The starting design is a 65-residue minibinder that lays two helices across an acidic face of bacterial glycine cleavage system H protein.

Target sequence: MSEYPNNLRYSRTHEWFDPESNRMGISSFAVGHLGDVVEVDLSVDEGDVVDAGDEVGTIESVKTASPIYAPVSGKIVGFNEDLADAPELVNDAPYTDGWILEIEPSGGDDASDLLDATLYSDHCASEE

Starting binder: MKLTKEDYETIGRIIAYFLRIFLKEAPSMSPEERVEFGARLARIAGRRIIKHLERKARKEAAAAQ

Here is the predicted structure of the unmutated complex.
């Protein structure tokens, strides 16, 4: 069974995007490298317009801190309020309850740069 | 400030999570590393509790408007 859900699209910096829900998060590969997440700190608000690759926040773990990048260009329309009190949801359910932002895509070609699960798995294997 | 049962439960979960992290990681550390690690976790947990209370205050202010 694929560790990376086939219905999602993935950035090379390990963010996922669900085109059905417009939600994004980080992949289980990124979670494995971070360890226990203690804080998710967003640098954007609802209504902000972002370009794909823009930094939208930081994930802090007991080991390190890592930036979060927008996987698509669009407008920030929501965020997961549960992460404020329960950031461990990113560890426990990165593709479901651990979602981070909802981004309404601008509809450009940015999504064509995302990897499907197969290509993303190859990318992760090359990073070791 | 008046805390609800839900607020106490949330604060308790925050404390329990950081205690669990400490108990998991501290055995591999020297005594000096444990003190520093515990202090870091306490600061982070305190920050999350304060942020929870600030969000509560903002929501109450918005509801009163």
């Amino acid at each position: 069974m694929s560790e990376y859900p086939n219905n999602l699209r993935y950035s090379r910096t390990h963010e996922w995007f669900d085109p059905e829900s417009n939600r994004m998060g980080i992949s289980s590969f990124a979670v494995g490298h971070l360890g226990d997440v203690v804080e998710v700190d967003l640098s954007v608000d609802e209504g902000d317009v972002v370009d794909a690759g823009d930094e939208v926040g930081t994930i802090e773990s007991v080991k390190t801190a890592s930036p979060i990048y927008a996987p698509v260009s669009g407008k920030i329309v929501g965020f997961n309020e549960d992460l404020a009190d329960a950031p461990e949801l990113v560890n426990d359910a990165p593709y479901t309850d651990g979602w981070i932002l909802e981004i309404e895509p601008s509809g450009g070609d940015d999504a064509s740069d995302l990897l499907d699960a197969t290509l993303y798995s190859d990318h992760c294997a090359s990073e070791e | 400030m008046k805390l609800t049962k839900e607020d106490y439960e949330t604060i308790g979960r925050i404390i329990a999570y950081f205690l669990r992290i400490f108990l998991k990681e501290a055995p591999s550390m020297s005594p000096e590393e444990r003190v520093e690690f515990g202090a870091r976790l306490a600061r982070i947990a305190g920050r999350r509790i304060i942020k929870h209370l600030e969000r509560k205050a903002r929501k109450e202010a918005a509801a009163a408007q």

All structures and binding effects described here are inferred by computation, not observed in experiments.

Binder F18 and I44, one from each helix, meet over target V38, while binder Y17 hydrogen-bonds to the neighbouring backbone. Around them, lysines and arginines pair with target D36, E39, E60 and D85. Each trial alters the parent sequence, meaning the best design so far. Residues belong to the binder unless marked as the target's.

## Trial 1: positions 25 and 40

What does E25->Y + R40->W do? E25 sits near the like-charged target D36, while R40 pairs with target E60 and hydrogen-bonds to the backbone of target S61 and V62.

The variant is predicted to bind better and becomes the parent sequence. Y25 hydrogen-bonds to target D36 and touches target V62, and W40 covers target V38, E60 and V62. Relieved repulsion and added burial could both contribute.

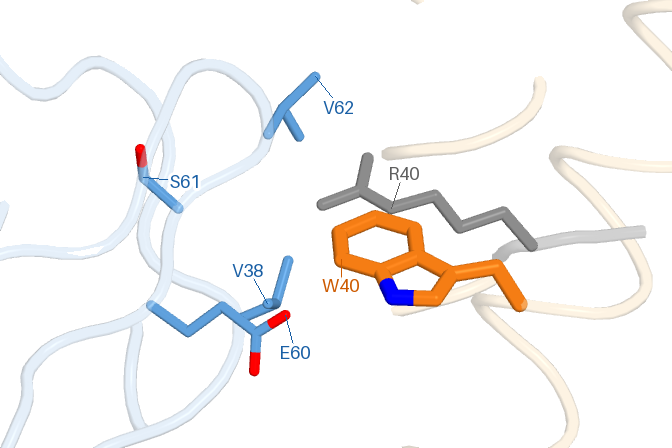
R40->W, with the old side chain gray, the new one orange, and target V38, E60, S61 and V62 blue. The close-ups each come from a single predicted structure, whose polar contacts are dashed; only those that persist from model to model count as bonds in the text.

## Trial 2: positions 17 and 41

How does Y17->A + L41->M fare? Y17 bonds to the backbone of target V37 and rests against target E88; L41 grazes target V38.

The pair is predicted to be deleterious. Neither replacement keeps a lasting contact, and losing the tyrosine's ring is a plausible cause.

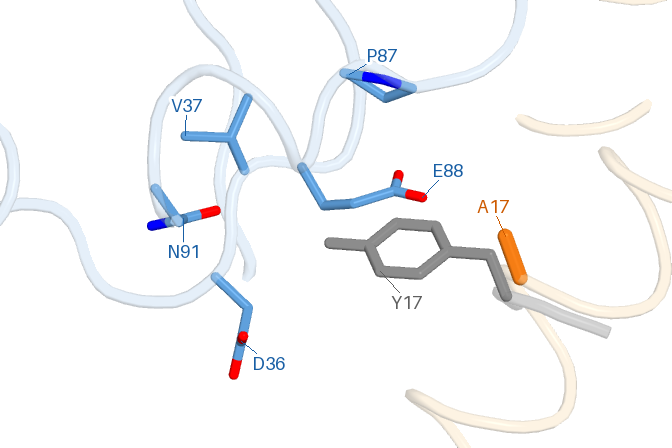
Y17->A beside target V37, P87 and E88.

## Trial 3: positions 10 and 17

What about T10->R + Y17->M? T10 lies against target D85, and Y17 spans target V37 and E88.

Predicted binding is worse, although R10 forms a salt bridge with target D85 and M17 reaches target P87. A flexible chain may be a poor substitute for the ring.

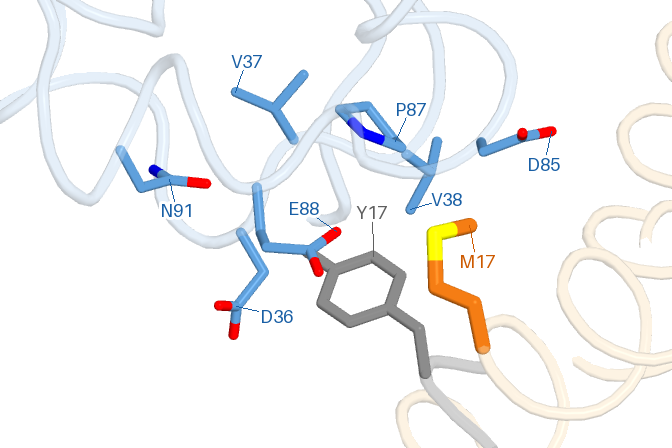
Y17->M near target V37, P87 and E88.

## Trial 4: position 59

Does the charge reversal K59->D matter? K59, late in the second helix, pairs with target E81.

The change is predicted to be neutral and is not kept. D59 has no stable partner, suggesting that this peripheral salt bridge adds little.

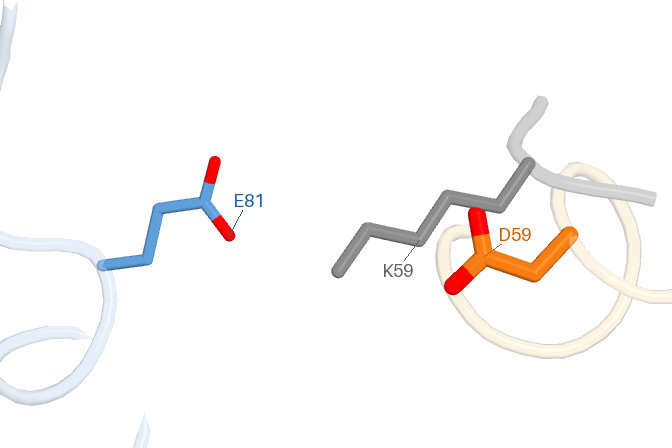
K59->D with target E81.

## Trial 5: positions 20 and 21

What follows from R20->K + I21->V? In the first helix, R20 has no regular target contact and I21 touches target D36.

Predicted binding is about the same, so the parent sequence stays. K20 remains free and V21 just brushes target V62, as might be expected of conservative changes.

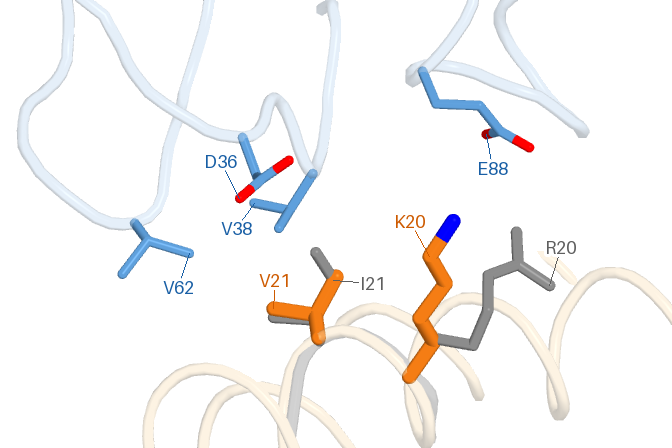
R20->K + I21->V near target D36, V38, V62 and E88.

## Trial 6: position 48

How does the interface take R48->W? In the parent sequence, R48 hydrogen-bonds to the backbone of target A84.

The change is predicted to be neutral and is left behind. W48 bonds to the backbone of target V38 and lies against target V38, D85 and P87. Contacts shift elsewhere too, with W40 leaving target E60, so gains and losses may cancel.

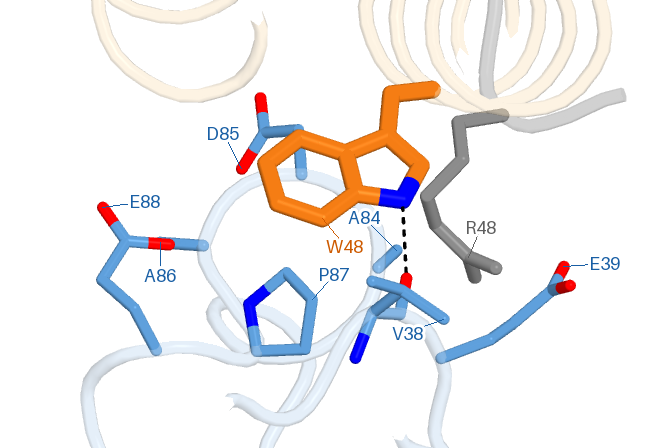
R48->W among target V38, A84, D85 and P87.

## Trial 7: position 18

What happens with F18->N, which removes a ring from target V38?

The effect is predicted to be neutral, and F18 stays. N18 loses touch with the target, but a new salt bridge between R13 and target D85 may compensate.

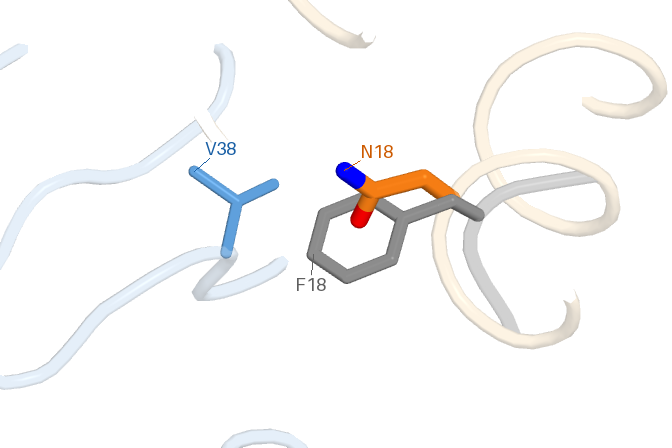
F18->N beside target V38.

## Trial 8: position 25

Where does Y25->M lead? Y25 rests on target D36 and V62 and hydrogen-bonds to the aspartate.

The variant is predicted to bind worse. M25 retains only target V62, and K51 loses a salt bridge to target D41. The tyrosine's bond to the aspartate probably matters.

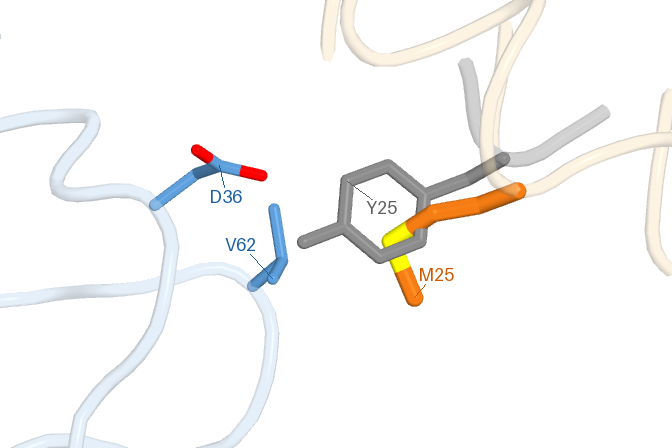
Y25->M beside target D36 and V62.

## Trial 9: positions 18 and 48

What comes of F18->I + R48->H? F18 contacts target V38, and R48 the backbone of target A84.

The pair is predicted to be beneficial, and both changes enter the parent sequence. I18 makes no lasting contact, H48 nestles against target A84 and P87, and W40 gains a hydrogen bond to target E60. The compact histidine may fit well, though this trial alone cannot separate the changes.

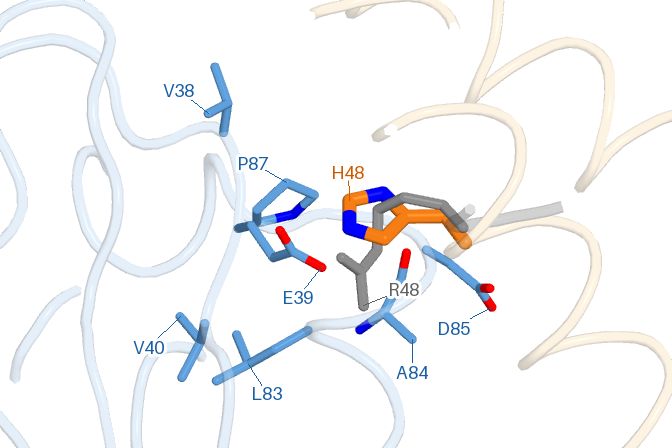
R48->H among target V38, E39, A84 and P87.

## Trial 10: position 55

What is the effect of R55->Y? R55 forms salt bridges with target E81 and D85 and bonds to the former's backbone.

It is predicted to be deleterious. Y55 still touches and hydrogen-bonds to target E81, but this acidic patch probably suits a positive charge better than a rigid ring.

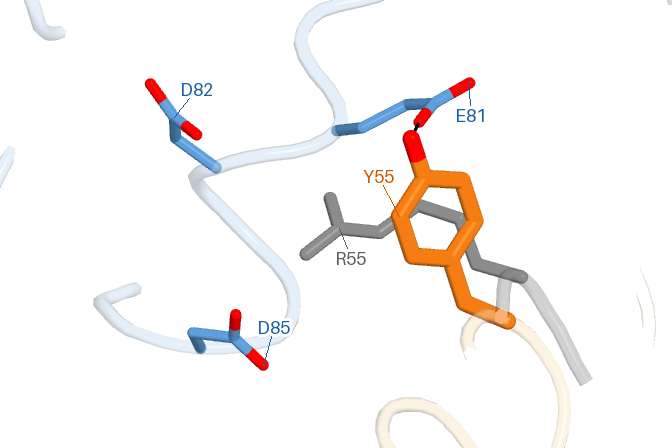
R55->Y near target E81, D82 and D85.

## Trial 11: positions 17 and 25

What if Y17->F + Y25->F removes both hydroxyls? Y17 bonds to the backbone of target V37, and Y25 to target D36.

The design is predicted to bind worse. Both rings stay against the target, so the loss of one or both hydrogen bonds is the likely cost.

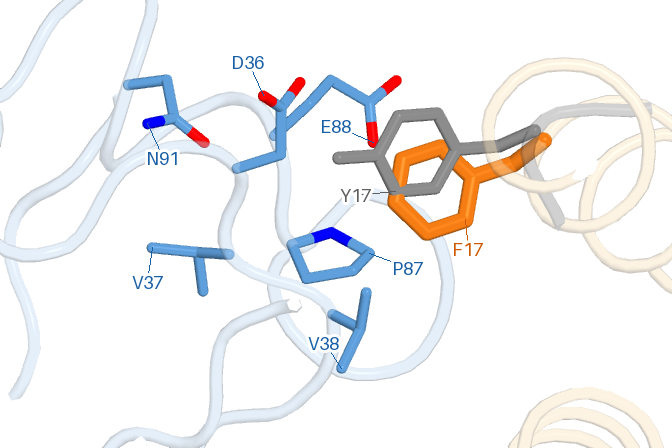
Y17->F near target V37, V38, P87 and E88.

## Trial 12: positions 14 and 44

How does I14->A + I44->Y turn out? I14 leans on target D85, and I44 on target V38.

The combination is predicted to be deleterious. A14 hardly reaches the aspartate. Y44 keeps target V38, adds target E39 and bonds to target E60, but W40 loses its hold on that last glutamate. The larger ring may crowd its neighbour.

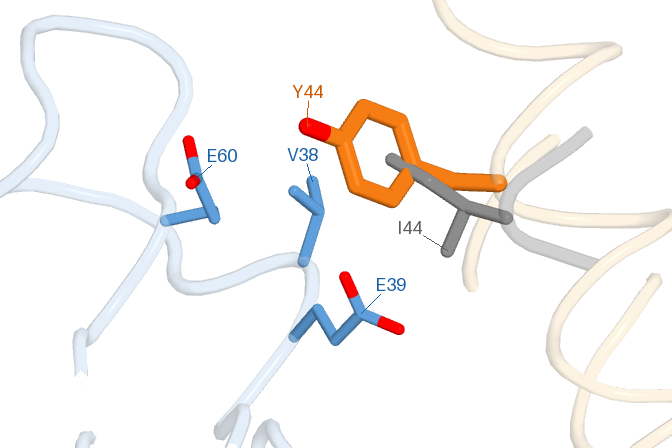
I44->Y beside target V38, E39 and E60.

## Trial 13: positions 17 and 25 again

And Y17->F + Y25->R? Y17 contacts target V37, P87 and E88, while Y25 contacts target D36 and V62.

Predicted binding is far worse. No reliable bound arrangement emerges, so contacts cannot explain the drop.

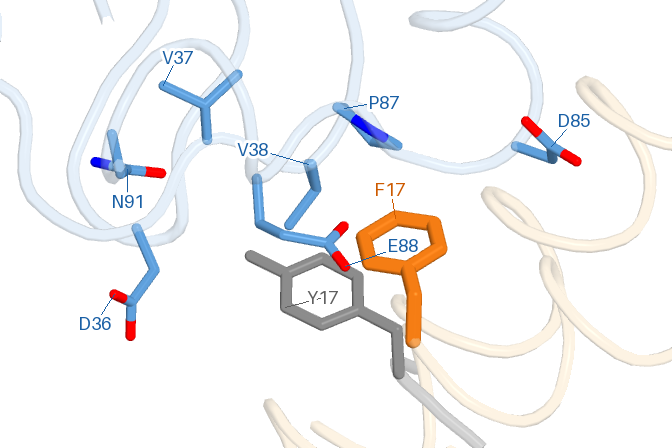
Y17->F with target V37, D85, P87 and E88.

## Trial 14: positions 41 and 44

What does L41->V + I44->N do around target V38? L41 skims it, and I44 sits against it.

The pair is predicted to be strongly deleterious. V41 loses contact, N44 scarcely meets the valine, and W40 leaves target E60. A shorter side chain and a polar one probably cover this hydrophobic spot poorly.

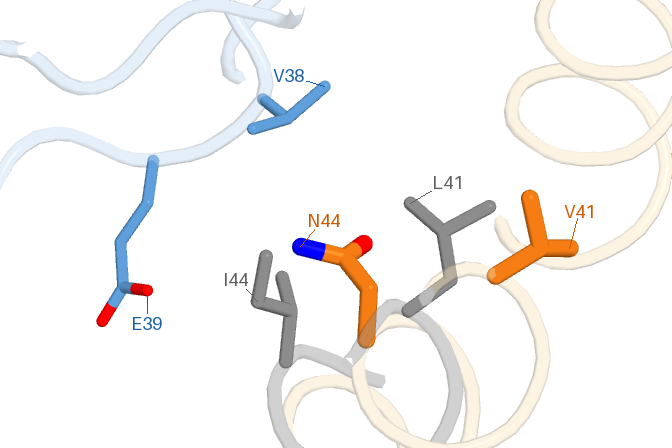
L41->V + I44->N beside target V38 and E39.

## Trial 15: positions 17 and 21

How does the first helix handle Y17->H + I21->R? Y17 engages target V37, P87 and E88, and I21 touches target D36.

This variant is predicted to bind far worse. Its placement is too uncertain to reveal contacts or show which change is responsible.

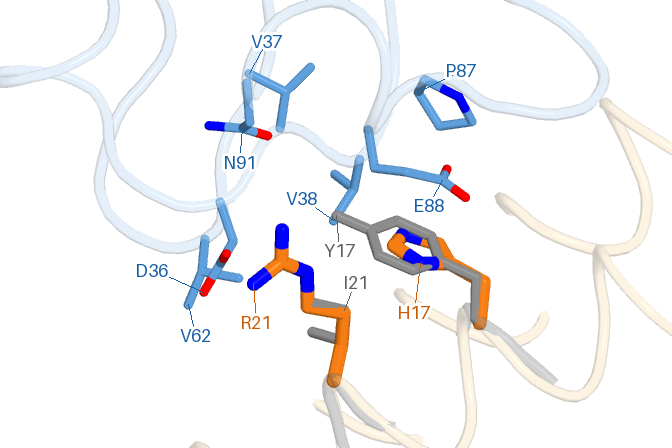
Y17->H + I21->R laid onto the parent sequence's pose, near target D36, V37, V62 and E88.

## Trial 16: positions 17 and 55

What results from Y17->F + R55->Q? Y17 bonds to the backbone of target V37, and R55 pairs with target E81 and D85.

The combination is predicted to be neutral and is not adopted. F17 lies against target V38, P87 and E88, and Q55 against target E81. Both the hydroxyl and the charge may be dispensable, or new bonds from R47 to target E60 and from K51 to the backbone of target V40 may compensate.

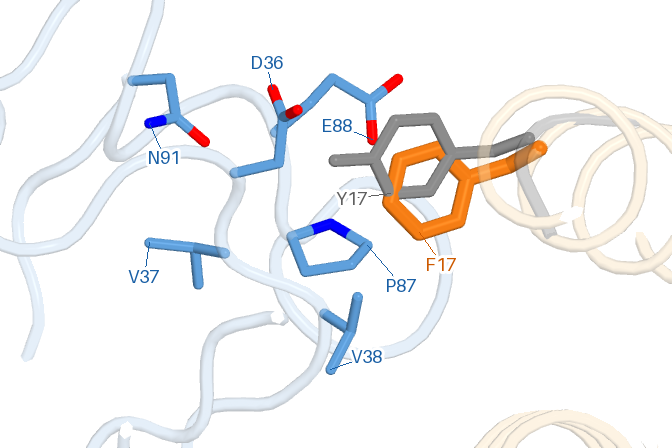
Y17->F among target V37, V38, P87 and E88.

## Trial 17: positions 21 and 24

Does I21->V + K24->Q shift anything? Both original residues contact target D36, K24 through a salt bridge.

Predicted binding is worse. V21 meets target V38, and Q24 offers the aspartate only a hydrogen bond. Since V21 is tolerated in trial 5, the lost charge is the likelier cause.

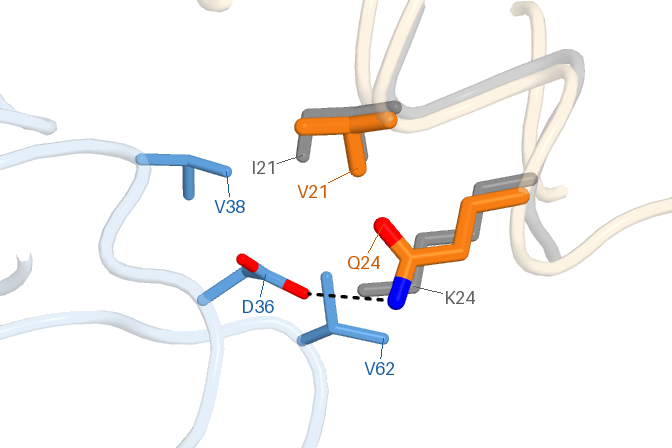
I21->V + K24->Q near target D36, V38 and V62.

## Trial 18: positions 47 and 51

What about R47->Y + K51->R? Both original residues form salt bridges with target E39, and K51 also touches target A84.

The pair is predicted to be strongly deleterious. Y47 merely rests against the glutamate and R51 finds no stable partner, probably leaving that negative charge poorly balanced.

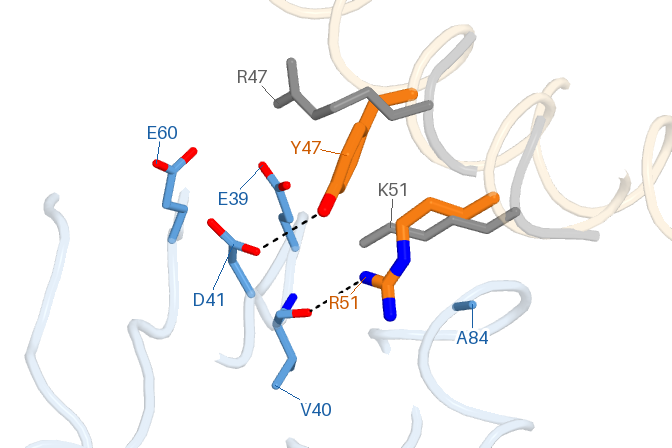
R47->Y + K51->R near target E39, D41, E60 and A84.

## Trial 19: position 18

What happens when I18->F restores the original residue? I18 has no persistent target contact.

The variant is predicted to bind far better and becomes the parent sequence. F18 covers target V38 again, while H52, R55 and R58 gain polar contacts with target D85, D82 and E81, respectively. Removing this ring is neutral in trial 7, with R48 present, so its value may depend on H48.

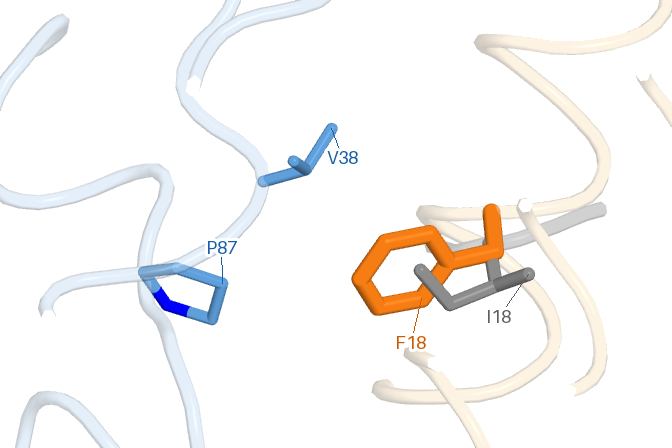
I18->F beside target V38 and P87.

## What the predictions favor

The best design comes from trial 19: MKLTKEDYETIGRIIAYFLRIFLKYAPSMSPEERVEFGAWLARIAGRHIIKHLERKARKEAAAAQ

It carries E25->Y + R40->W + R48->H and is predicted to bind far better than the start, with a confidently modelled interface. Only H48 distinguishes it from the trial 1 design, which isolates the histidine's predicted benefit.

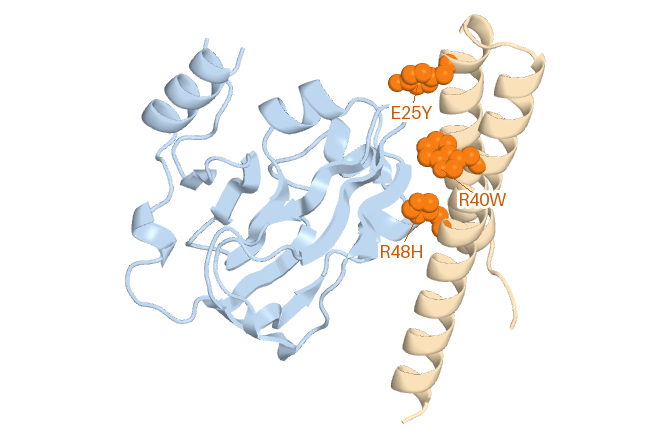
The final complex, with the target pale blue, the binder pale orange and side chains that differ from the start as orange spheres.

The predictions favor hydrophobic cover for target V38 and V62, supplied by F18, W40 and I44. Beside it, they prefer tyrosine at 25 to bond with target D36, histidine at 48 near target A84 and P87, and a large ring at 17, where tyrosine is the safest choice and phenylalanine is sometimes tolerated.

Positive charge appears most useful at 24, facing target D36, and at 47 and 51, facing target E39. Its value is less clear at 55 and seems small at 59. Although most of the evidence comes from paired changes, the predictions argue against breaking the salt bridges to target D36 and E39, placing alanine, methionine or histidine at 17, putting tyrosine at 55, or making position 44 polar or bulky.